The target is a DUF3471 domain-containing protein from Telluribacter: MKKLTLLLLLIWSAAQSQSVTTNNNSAPHKVEDYAGTYQFKDNEYLTNFVVKVTDGALYGEADGNGANKLLPQDQPDVFKSTSQYGSIITFRRDPTSKKVTGLVLRIMDTDMVAERKE

The starting binder is a nanobody: QVQLQESGGGLVQAGDSLRLSCAASGRTISSYTMGWFRQAPGKEREFVAGIDRMFGTPHYADFVKGRFTISRDNVKNTVYLQMNSLKPEDTAVYYCAAYTGALLTSDAEKYDYWGQGTQVTVSS

Here is the predicted structure of the unmutated complex.
């Protein structure tokens, strides 16, 4: 019925550009970078998306509906939820500080932007 | 605030079909995520099928395996569960439930409004 998953097959090539030579400067993306509460902007359906780390894995939960594991995708900062919706979570970073500042939650044809809570 | 009443249960034979109805009053069903749950004697209540409020998309538990279809009729303010190829293990009380959240959950504790249930008995 929904065909969004076919568009995500094109993510594969971006992740292969990551280098193994980053050992002594900046660490690879740590799962702890993503943990936090994100508030959706101008969204009549969803309010919050909570990201937690449990046993080294990421979990995301929209509005208390139950946490789902977030599976890393080939592209950095992109995850697929194990929920029945198969949501795609793309974390956003400040281009200067590299800190995670928000995310985009994609369900079907809908993108929903959330900002990291202050 | 919304009241839910199930109907359409009964005694049928394995392989038969049955359609359950959940008539809503007080509020329109489009304001809720709607679900069907069932409970067999001695077992916990389990999710069967639902329609989320945000997208209006149907969702099914794995054991359904294409045998059941959930739908809604906004004019009649009613949710249906069409059950085909019924098996004895489908024997249960079936409940309609609603909550105001936008996305479907299989967690029965999240549902605020419940019908009284309708018995489905499938004999072999």
């Amino acid at each position: 019925m929904k065909k969004l998953t076919l568009l995500l097959l094109l993510i594969w090539s971006a992740a292969q550009s990551q280098s193994v030579t980053t050992n002594n400067n900046s660490a690879p993306h740590k799962v702890e970078d993503y943990a936090g509460t994100y508030q959706f902007k101008d969204n009549e359906y969803l309010t919050n998306f909570v990201v937690k780390v449990t046993d080294g894995a990421l979990y995301g939960e929209a509005d208390g509906n139950g946490a789902n594991k977030l599976l890393p995708q080939d592209q950095p900062d992109v995850f697929k939820s194990t929920s029945q919706y198969g949501s795609i979570i793309t974390f956003r970073r400040d281009p200067t500080s590299k800190k995670v500042t928000g995310l985009v939650l994609r369900i079907m044809d809908t993108d929903m932007v959330a900002e990291r809570k202050e | 605030q919304v009241q839910l009443q199930e109907s359409g249960g009964g005694l049928v034979q394995a392989g038969d079909s049955l359609r359950l109805s959940c008539a809503a009053s007080g509020r329109t069903i489009s304001s809720y995520t709607m679900g069907w749950f069932r409970q067999a004697p001695g077992k916990e209540r389990e999710f069967v099928a639902g329609i989320d409020r945000m997208f209006g998309t149907p969702h099914y538990a794995d054991f359904v395996k294409g045998r059941f279809t959930i739908s809604r009729d906004n004019v009649k303010n009613t949710v249906y569960l069409q059950m085909n190829s019924l098996k004895p293990e489908d024997t249960a009380v079936y409940y309609c439930a609603a909550y105001t959240g936008a996305l479907l959950t299989s967690d029965a504790e999240k549902y605020d409004y419940w019908g009284q249930g309708t018995q489905v008995t499938v004999s072999s």

The site combines nonpolar target residues, including Tyr45, Leu46, Tyr85, Ile107 and Met108, with a polar loop around Asn65. The nanobody meets it through its CDR2 and CDR3 loops. Numbering is sequential along each chain. All structures and binding outcomes here are computed, not measured. Each trial alters the baseline, the best design so far, and its swaps are discarded unless we say otherwise.

## Trial 1

Problem: What happens when Leu103Val shortens a CDR3 side chain?

Solution: The modelled interface deteriorates sharply. Leucine rests against target Leu46, Tyr85 and Ile107; valine keeps only Tyr85 of these and meets Asn65. Binder Thr105 also loses its hydrogen bond to the target Asn65 backbone. Valine is probably too short to span this nonpolar patch.

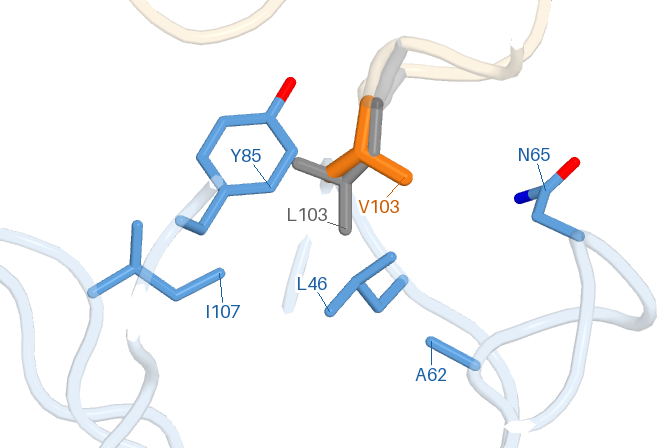
Leu103Val is shown with the old side chain gray, the new one orange, and target residues including Leu46, Tyr85 and Ile107 blue. These views use one predicted model apiece and draw its polar contacts as dashes; the description keeps to bonds found in a majority of the models.

## Trial 2

Problem: How do Met54Tyr in CDR2 and Leu104Val in CDR3 fare together?

Solution: They are predicted to diminish binding. Tyrosine keeps methionine's contact with target Tyr45 but loses Met112. Valine retains a backbone hydrogen bond to target Tyr85 without leucine's packing there. New hydrogen bonds elsewhere apparently cannot offset the lost nonpolar contact.

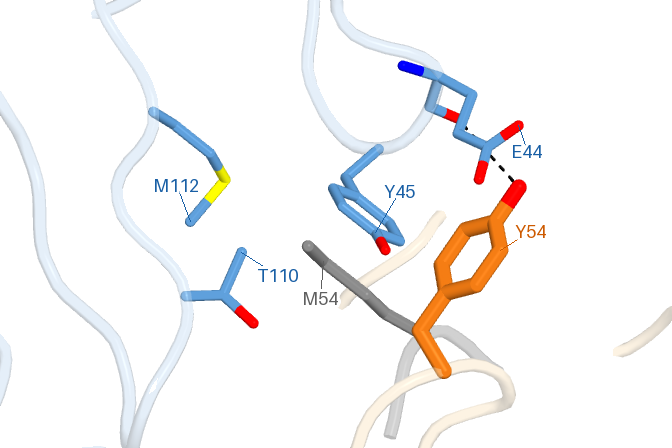
Met54Tyr appears beside target Tyr45 and Met112.

## Trial 3

Problem: What follows from Phe55His in CDR2 with Leu103Lys and Lys110Val in CDR3?

Solution: This variant is far less likely to bind, by the model. It has no reliable placement, so its contacts are unknown. Binder Phe55 normally covers target Tyr85, Ile107, Met108 and Thr110, while binder Lys110 hydrogen-bonds to the target Gly64 backbone. Putting a charge in leucine's nonpolar seat is one plausible cost.

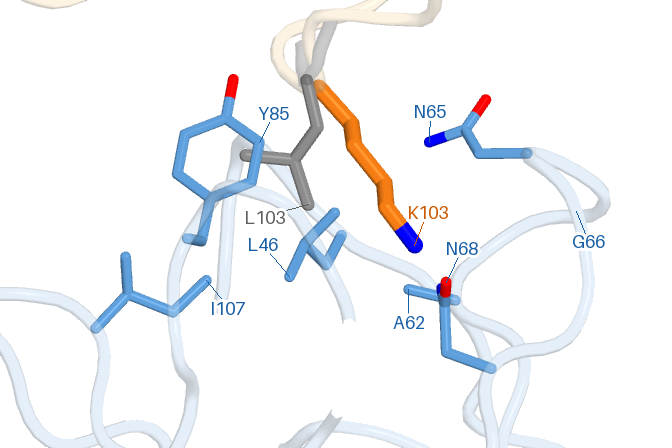
Leu103Lys is overlaid on the baseline pose near target Leu46, Tyr85 and Ile107.

## Trial 4

Problem: What do Gly56Ser in CDR2 and Glu109Asp in CDR3 do?

Solution: The modelled interface improves, and both swaps enter the baseline. Neither position touches the target steadily, before or after, so the contacts do not explain the gain.

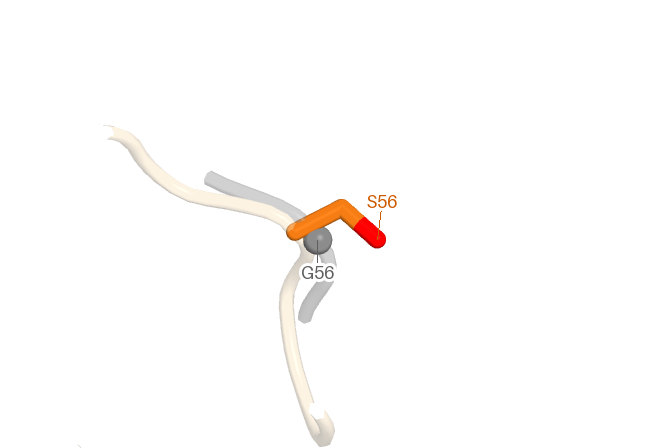
Gly56Ser is shown with no target residue near enough to draw.

## Trial 5

Problem: Suppose the reversal Ser56Gly accompanies Tyr99Lys and Thr105Val in CDR3?

Solution: Predicted binding diminishes greatly, and no trustworthy pose emerges. In the current baseline, target Asn65 has a hydrogen bond with binder Tyr99 and lies against binder Thr105. Disturbing both partners may matter, though the three swaps cannot be separated.

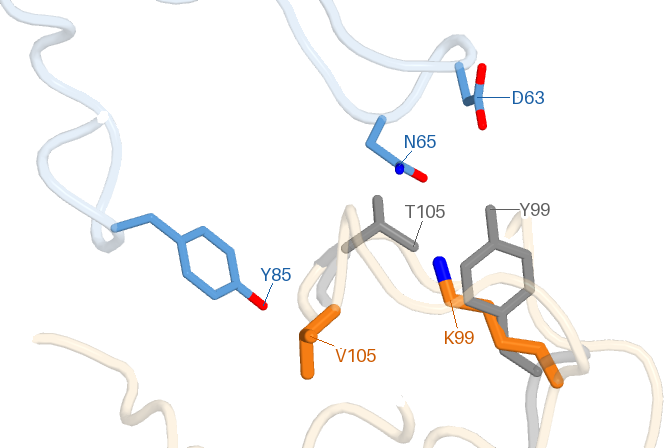
Thr105Val and Tyr99Lys are superimposed on the baseline pose near target Asp63, Asn65 and Tyr85.

## Trial 6

Problem: What would you expect from Asp52Gly and Phe55Asp in CDR2, plus Leu103Ala?

Solution: By the model, binding becomes much less likely, and the nanobody's position is uncertain. All three original residues touch target Tyr85, with binder Asp52 also hydrogen-bonding to it. The replacements presumably uncover that ring and bring charge to a nonpolar surface.

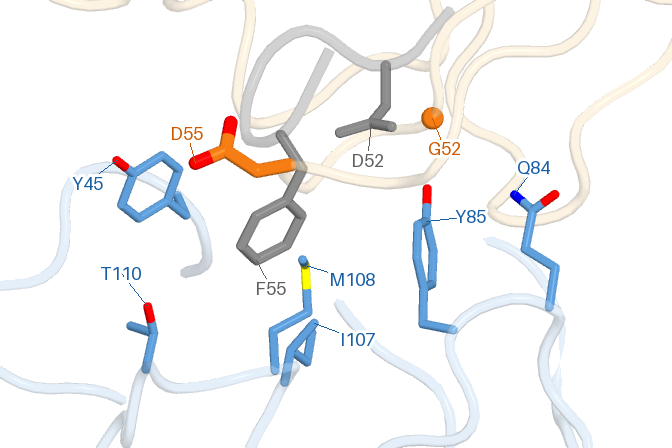
Phe55Asp and Asp52Gly appear with target Tyr85, Ile107 and Met108.

## Trial 7

Problem: Where do Arg53Ala and Phe55Pro in CDR2 lead when joined by Tyr99Phe?

Solution: The modelled interface deteriorates severely, leaving no dependable pose. Binder Arg53 only grazes target Tyr45, so the other swaps are likelier causes. Proline removes a broad packing ring, and phenylalanine lacks tyrosine's hydroxyl for bonding to target Asn65.

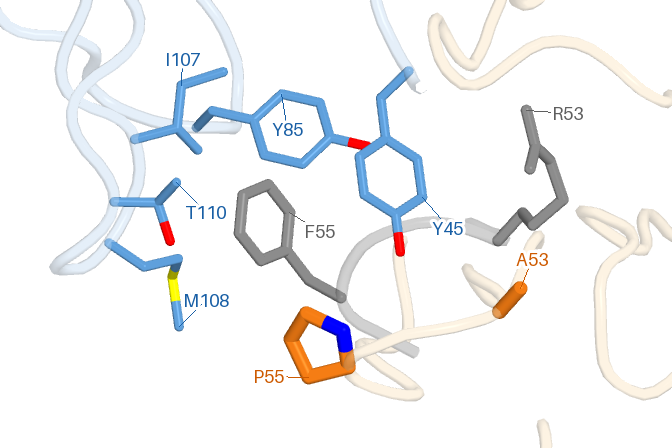
Phe55Pro and Arg53Ala are laid over the baseline pose beside target Tyr45, Tyr85 and Met108.

## Trial 8

Problem: How does Thr105Lys behave alone?

Solution: It is predicted to diminish binding. Like threonine, lysine lies against target Asn65, and it adds a hydrogen bond to that residue's backbone. However, binder Tyr99 loses its own bond to the same asparagine, which seems a poor exchange.

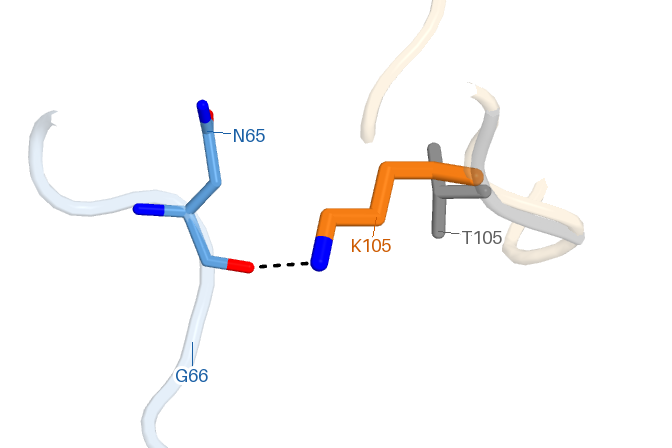
Thr105Lys is shown near target Asn65 and Gly66, with the old binder laid onto the new pose.

## Trial 9

Problem: What comes of combining Phe55Met, Leu103Ile and Leu104Asp?

Solution: The design is much less likely to bind, by the model, which cannot place it with confidence. The first two swaps stay nonpolar but reshape the side chains that meet target Tyr85 and Ile107. The third adds charge where the binder backbone bonds to target Tyr85. Shape, charge or both could be responsible.

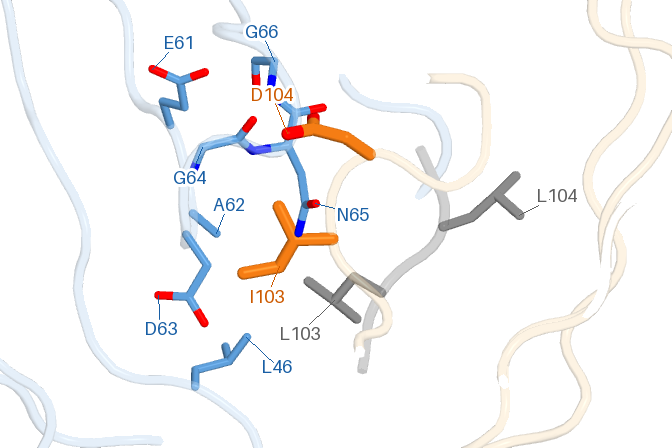
Leu103Ile and Leu104Asp are overlaid on the baseline pose near target Leu46 and Glu61 through Gly66.

## Trial 10

Problem: What does Thr105Pro do in CDR3?

Solution: It is predicted to boost binding and joins the baseline. Proline preserves threonine's contact with target Asn65, whose backbone now forms hydrogen bonds with binder Ser106. Binder Leu104 also settles against target Gln84. Proline restricts backbone rotation, so it may hold its neighbours in a favorable position.

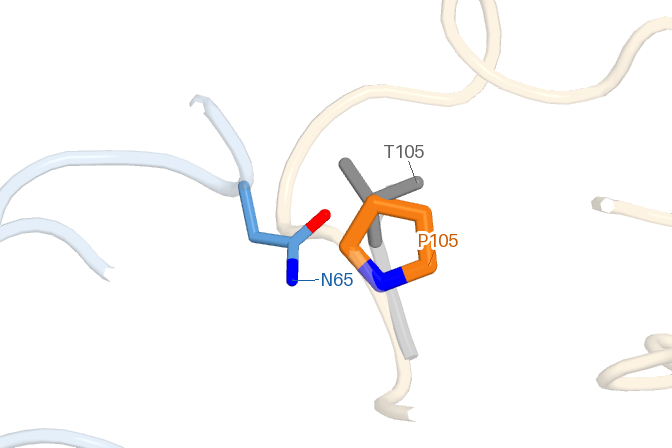
Thr105Pro is drawn beside target Asn65.

## Trial 11

Problem: And if we make Phe55Pro, Leu103Ile and Ser106Lys together?

Solution: Predicted binding diminishes steeply, with no credible pose to inspect. The swaps alter both residues that lean on target Ile107, along with the serine bonded to target Asn65. Losing the aromatic ring plausibly contributes, but no swap is isolated.

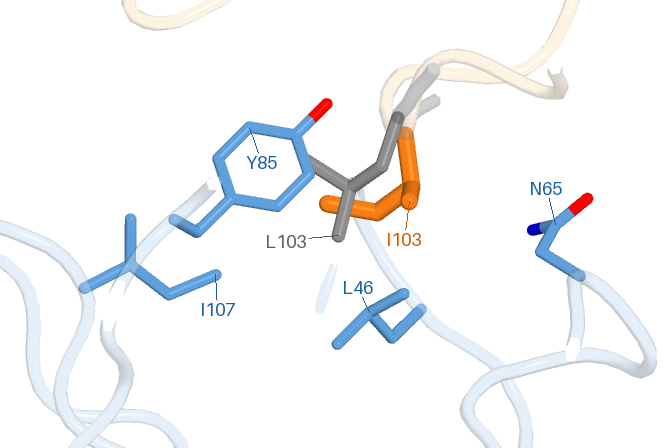
Leu103Ile appears among target Leu46, Asn65, Tyr85 and Ile107.

## Trial 12

Problem: What is the effect of Thr57Ser in CDR2?

Solution: The modelled interface is essentially unchanged, and the baseline keeps threonine. Either residue merely brushes target Met108, suggesting that threonine's extra methyl group contributes little.

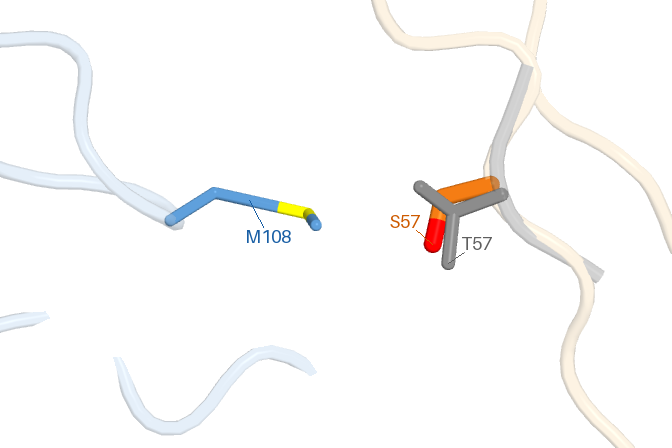
Thr57Ser is shown next to target Met108.

## Trial 13

Problem: What if Thr57Ser comes with Ser106Asp and Asp107Asn in CDR3?

Solution: The modelled interface improves, and all three are carried forward. Binder Asp106 keeps the backbone-to-backbone bond with target Asn65 but lacks serine's additional bond. Binder positions 57 and 107 now have no steady contact, and binder Leu103 loses target Ile107. These contacts leave the improvement unexplained.

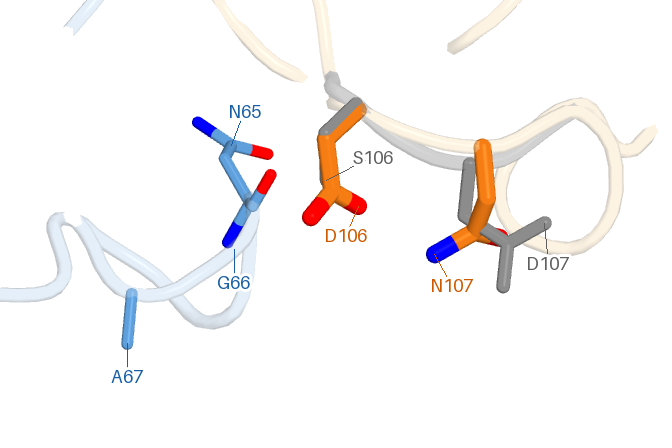
Ser106Asp and Asp107Asn appear near target Asn65, Gly66 and Ala67.

## Trial 14

Problem: How does the design respond to Arg53Tyr, Met54Leu and Leu104Phe?

Solution: It becomes far less likely to bind, by the model. The new tyrosine meets target Tyr45 more fully than arginine does, but leucine loses methionine's contact with target Met112. Phenylalanine trades packing against target Gln84 for Tyr85. The added rings may fit less well than the flexible chains they replace.

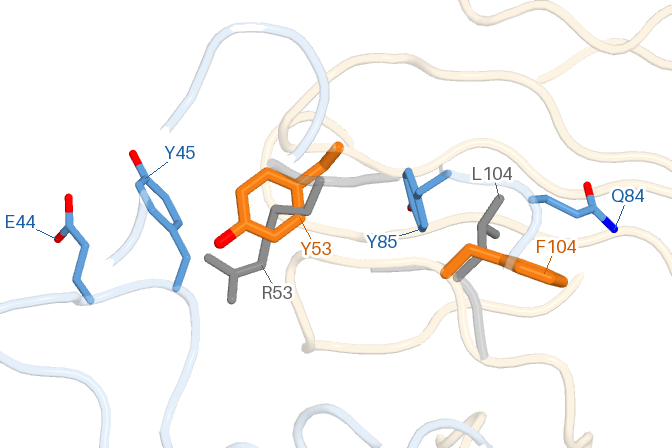
Leu104Phe and Arg53Tyr are drawn with target Glu44, Tyr45, Gln84 and Tyr85.

## Trial 15

Problem: What do two tyrosines, Phe55Tyr and Asp106Tyr, bring?

Solution: The modelled interface deteriorates greatly. Binder Tyr55 gains hydrogen bonds to target Thr110 and the Ile107 backbone, while losing phenylalanine's packing against that threonine. Binder Tyr106 gives up the backbone bond with target Asn65 and meets target Gln84, which loses its bond to binder His59. This rearrangement may outweigh the new bonds.

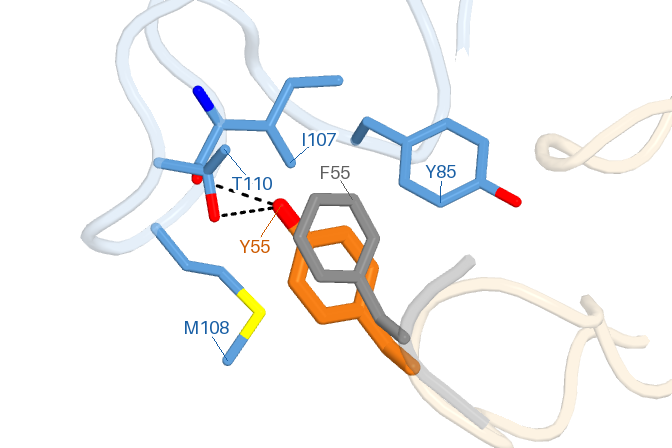
Phe55Tyr is shown with target Tyr85, Ile107, Met108 and Thr110.

## Trial 16

Problem: What results from Arg53Ser with Tyr99Ile?

Solution: The pair is predicted to diminish binding sharply. Neither new residue holds a target contact. Arginine only skims target Glu44 and Tyr45, so losing tyrosine's bond and packing with target Asn65 probably matters more. A new salt bridge between binder Lys110 and target Glu61 does not rescue the design.

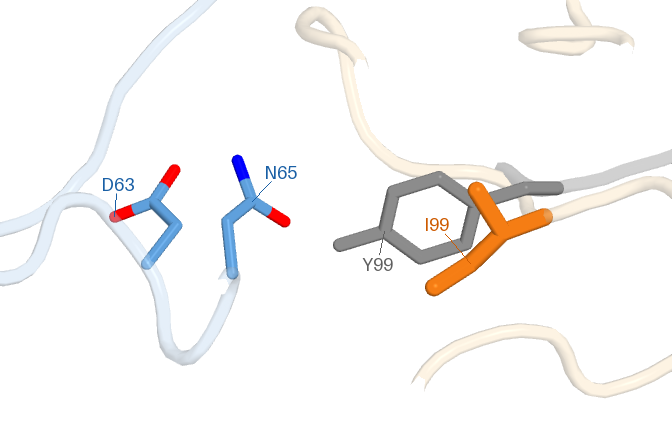
Tyr99Ile appears near target Asp63 and Asn65.

## Trial 17

Problem: What happens when Lys110Met removes a CDR3 charge?

Solution: Binding is less likely, by the model. Both side chains lightly touch target Gly64 and Asn65, but only lysine reaches target Asp63. Its positive charge may offer a loose attraction to this acidic stretch.

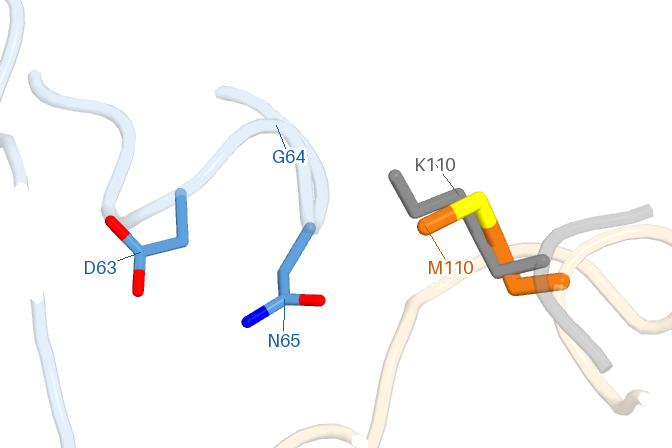
Lys110Met is drawn beside target Asp63, Gly64 and Asn65.

## Trial 18

Problem: How do the larger side chains of Asp52Glu and Leu104Phe fare?

Solution: The modelled interface deteriorates severely. Both positions keep their hydrogen bonds to target Tyr85 and their packing partners, although binder Pro105 loses target Asn65. Extra bulk might shift the loops, but the contacts do not clearly explain so large a drop.

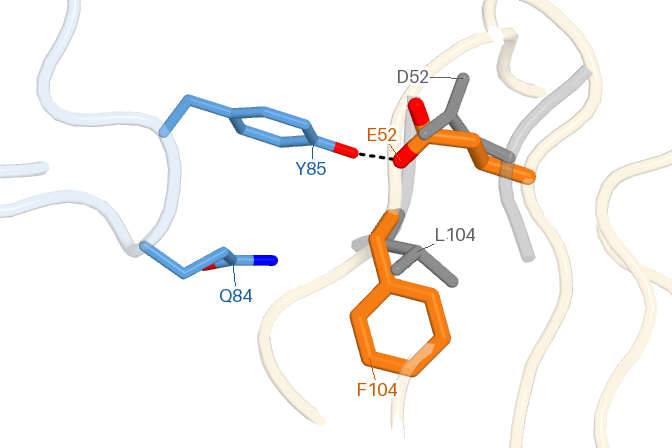
Leu104Phe and Asp52Glu appear with target Gln84 and Tyr85.

## The resulting design

The best design overall comes from trial 13: QVQLQESGGGLVQAGDSLRLSCAASGRTISSYTMGWFRQAPGKEREFVAGIDRMFSSPHYADFVKGRFTISRDNVKNTVYLQMNSLKPEDTAVYYCAAYTGALLPDNADKYDYWGQGTQVTVSS

It carries Gly56Ser, Thr57Ser, Thr105Pro, Ser106Asp, Asp107Asn and Glu109Asp. Its interface is confidently predicted, and by the model it is far more likely to bind than the starting nanobody.

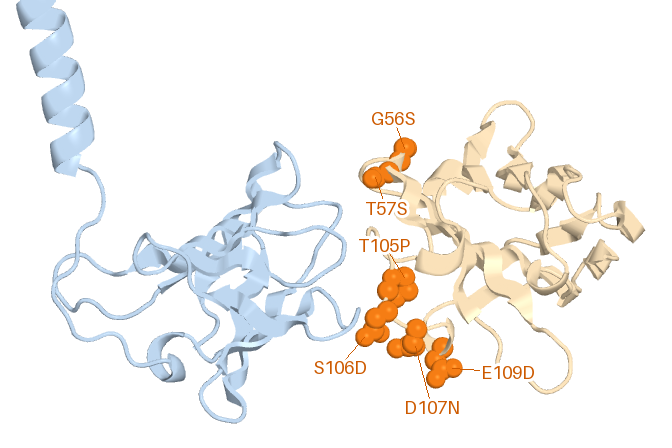
The final complex shows the target in pale blue and the binder in pale orange, with side chains changed from the start as orange spheres.

## What this target wants

The predictions favor nonpolar binder side chains of particular shapes: Met54 against target Tyr45 and Met112, Phe55 over target Ile107 and Met108, and Leu103 against target Leu46 and Tyr85. Of these, only Leu103 is tested alone. Around target Gln84 and Tyr85, they favor keeping the hydrogen bonds from binder Asp52, His59 and the Leu104 backbone.

At target Asn65, the preferred binder offers a hydrogen-bonding tyrosine at 99, a rigid proline at 105 and a backbone bond from 106, with a positive lysine nearby at 110.

The predictions argue against shortening binder Leu103, placing lysine at 105 or replacing Lys110 with methionine. More tentatively, since the swaps come in groups, they disfavor charge on the nonpolar patch, any tested replacement of Phe55, and extra bulk at 104. Additional hydrogen bonds do not by themselves ensure better predicted binding, especially when existing contacts are lost in exchange.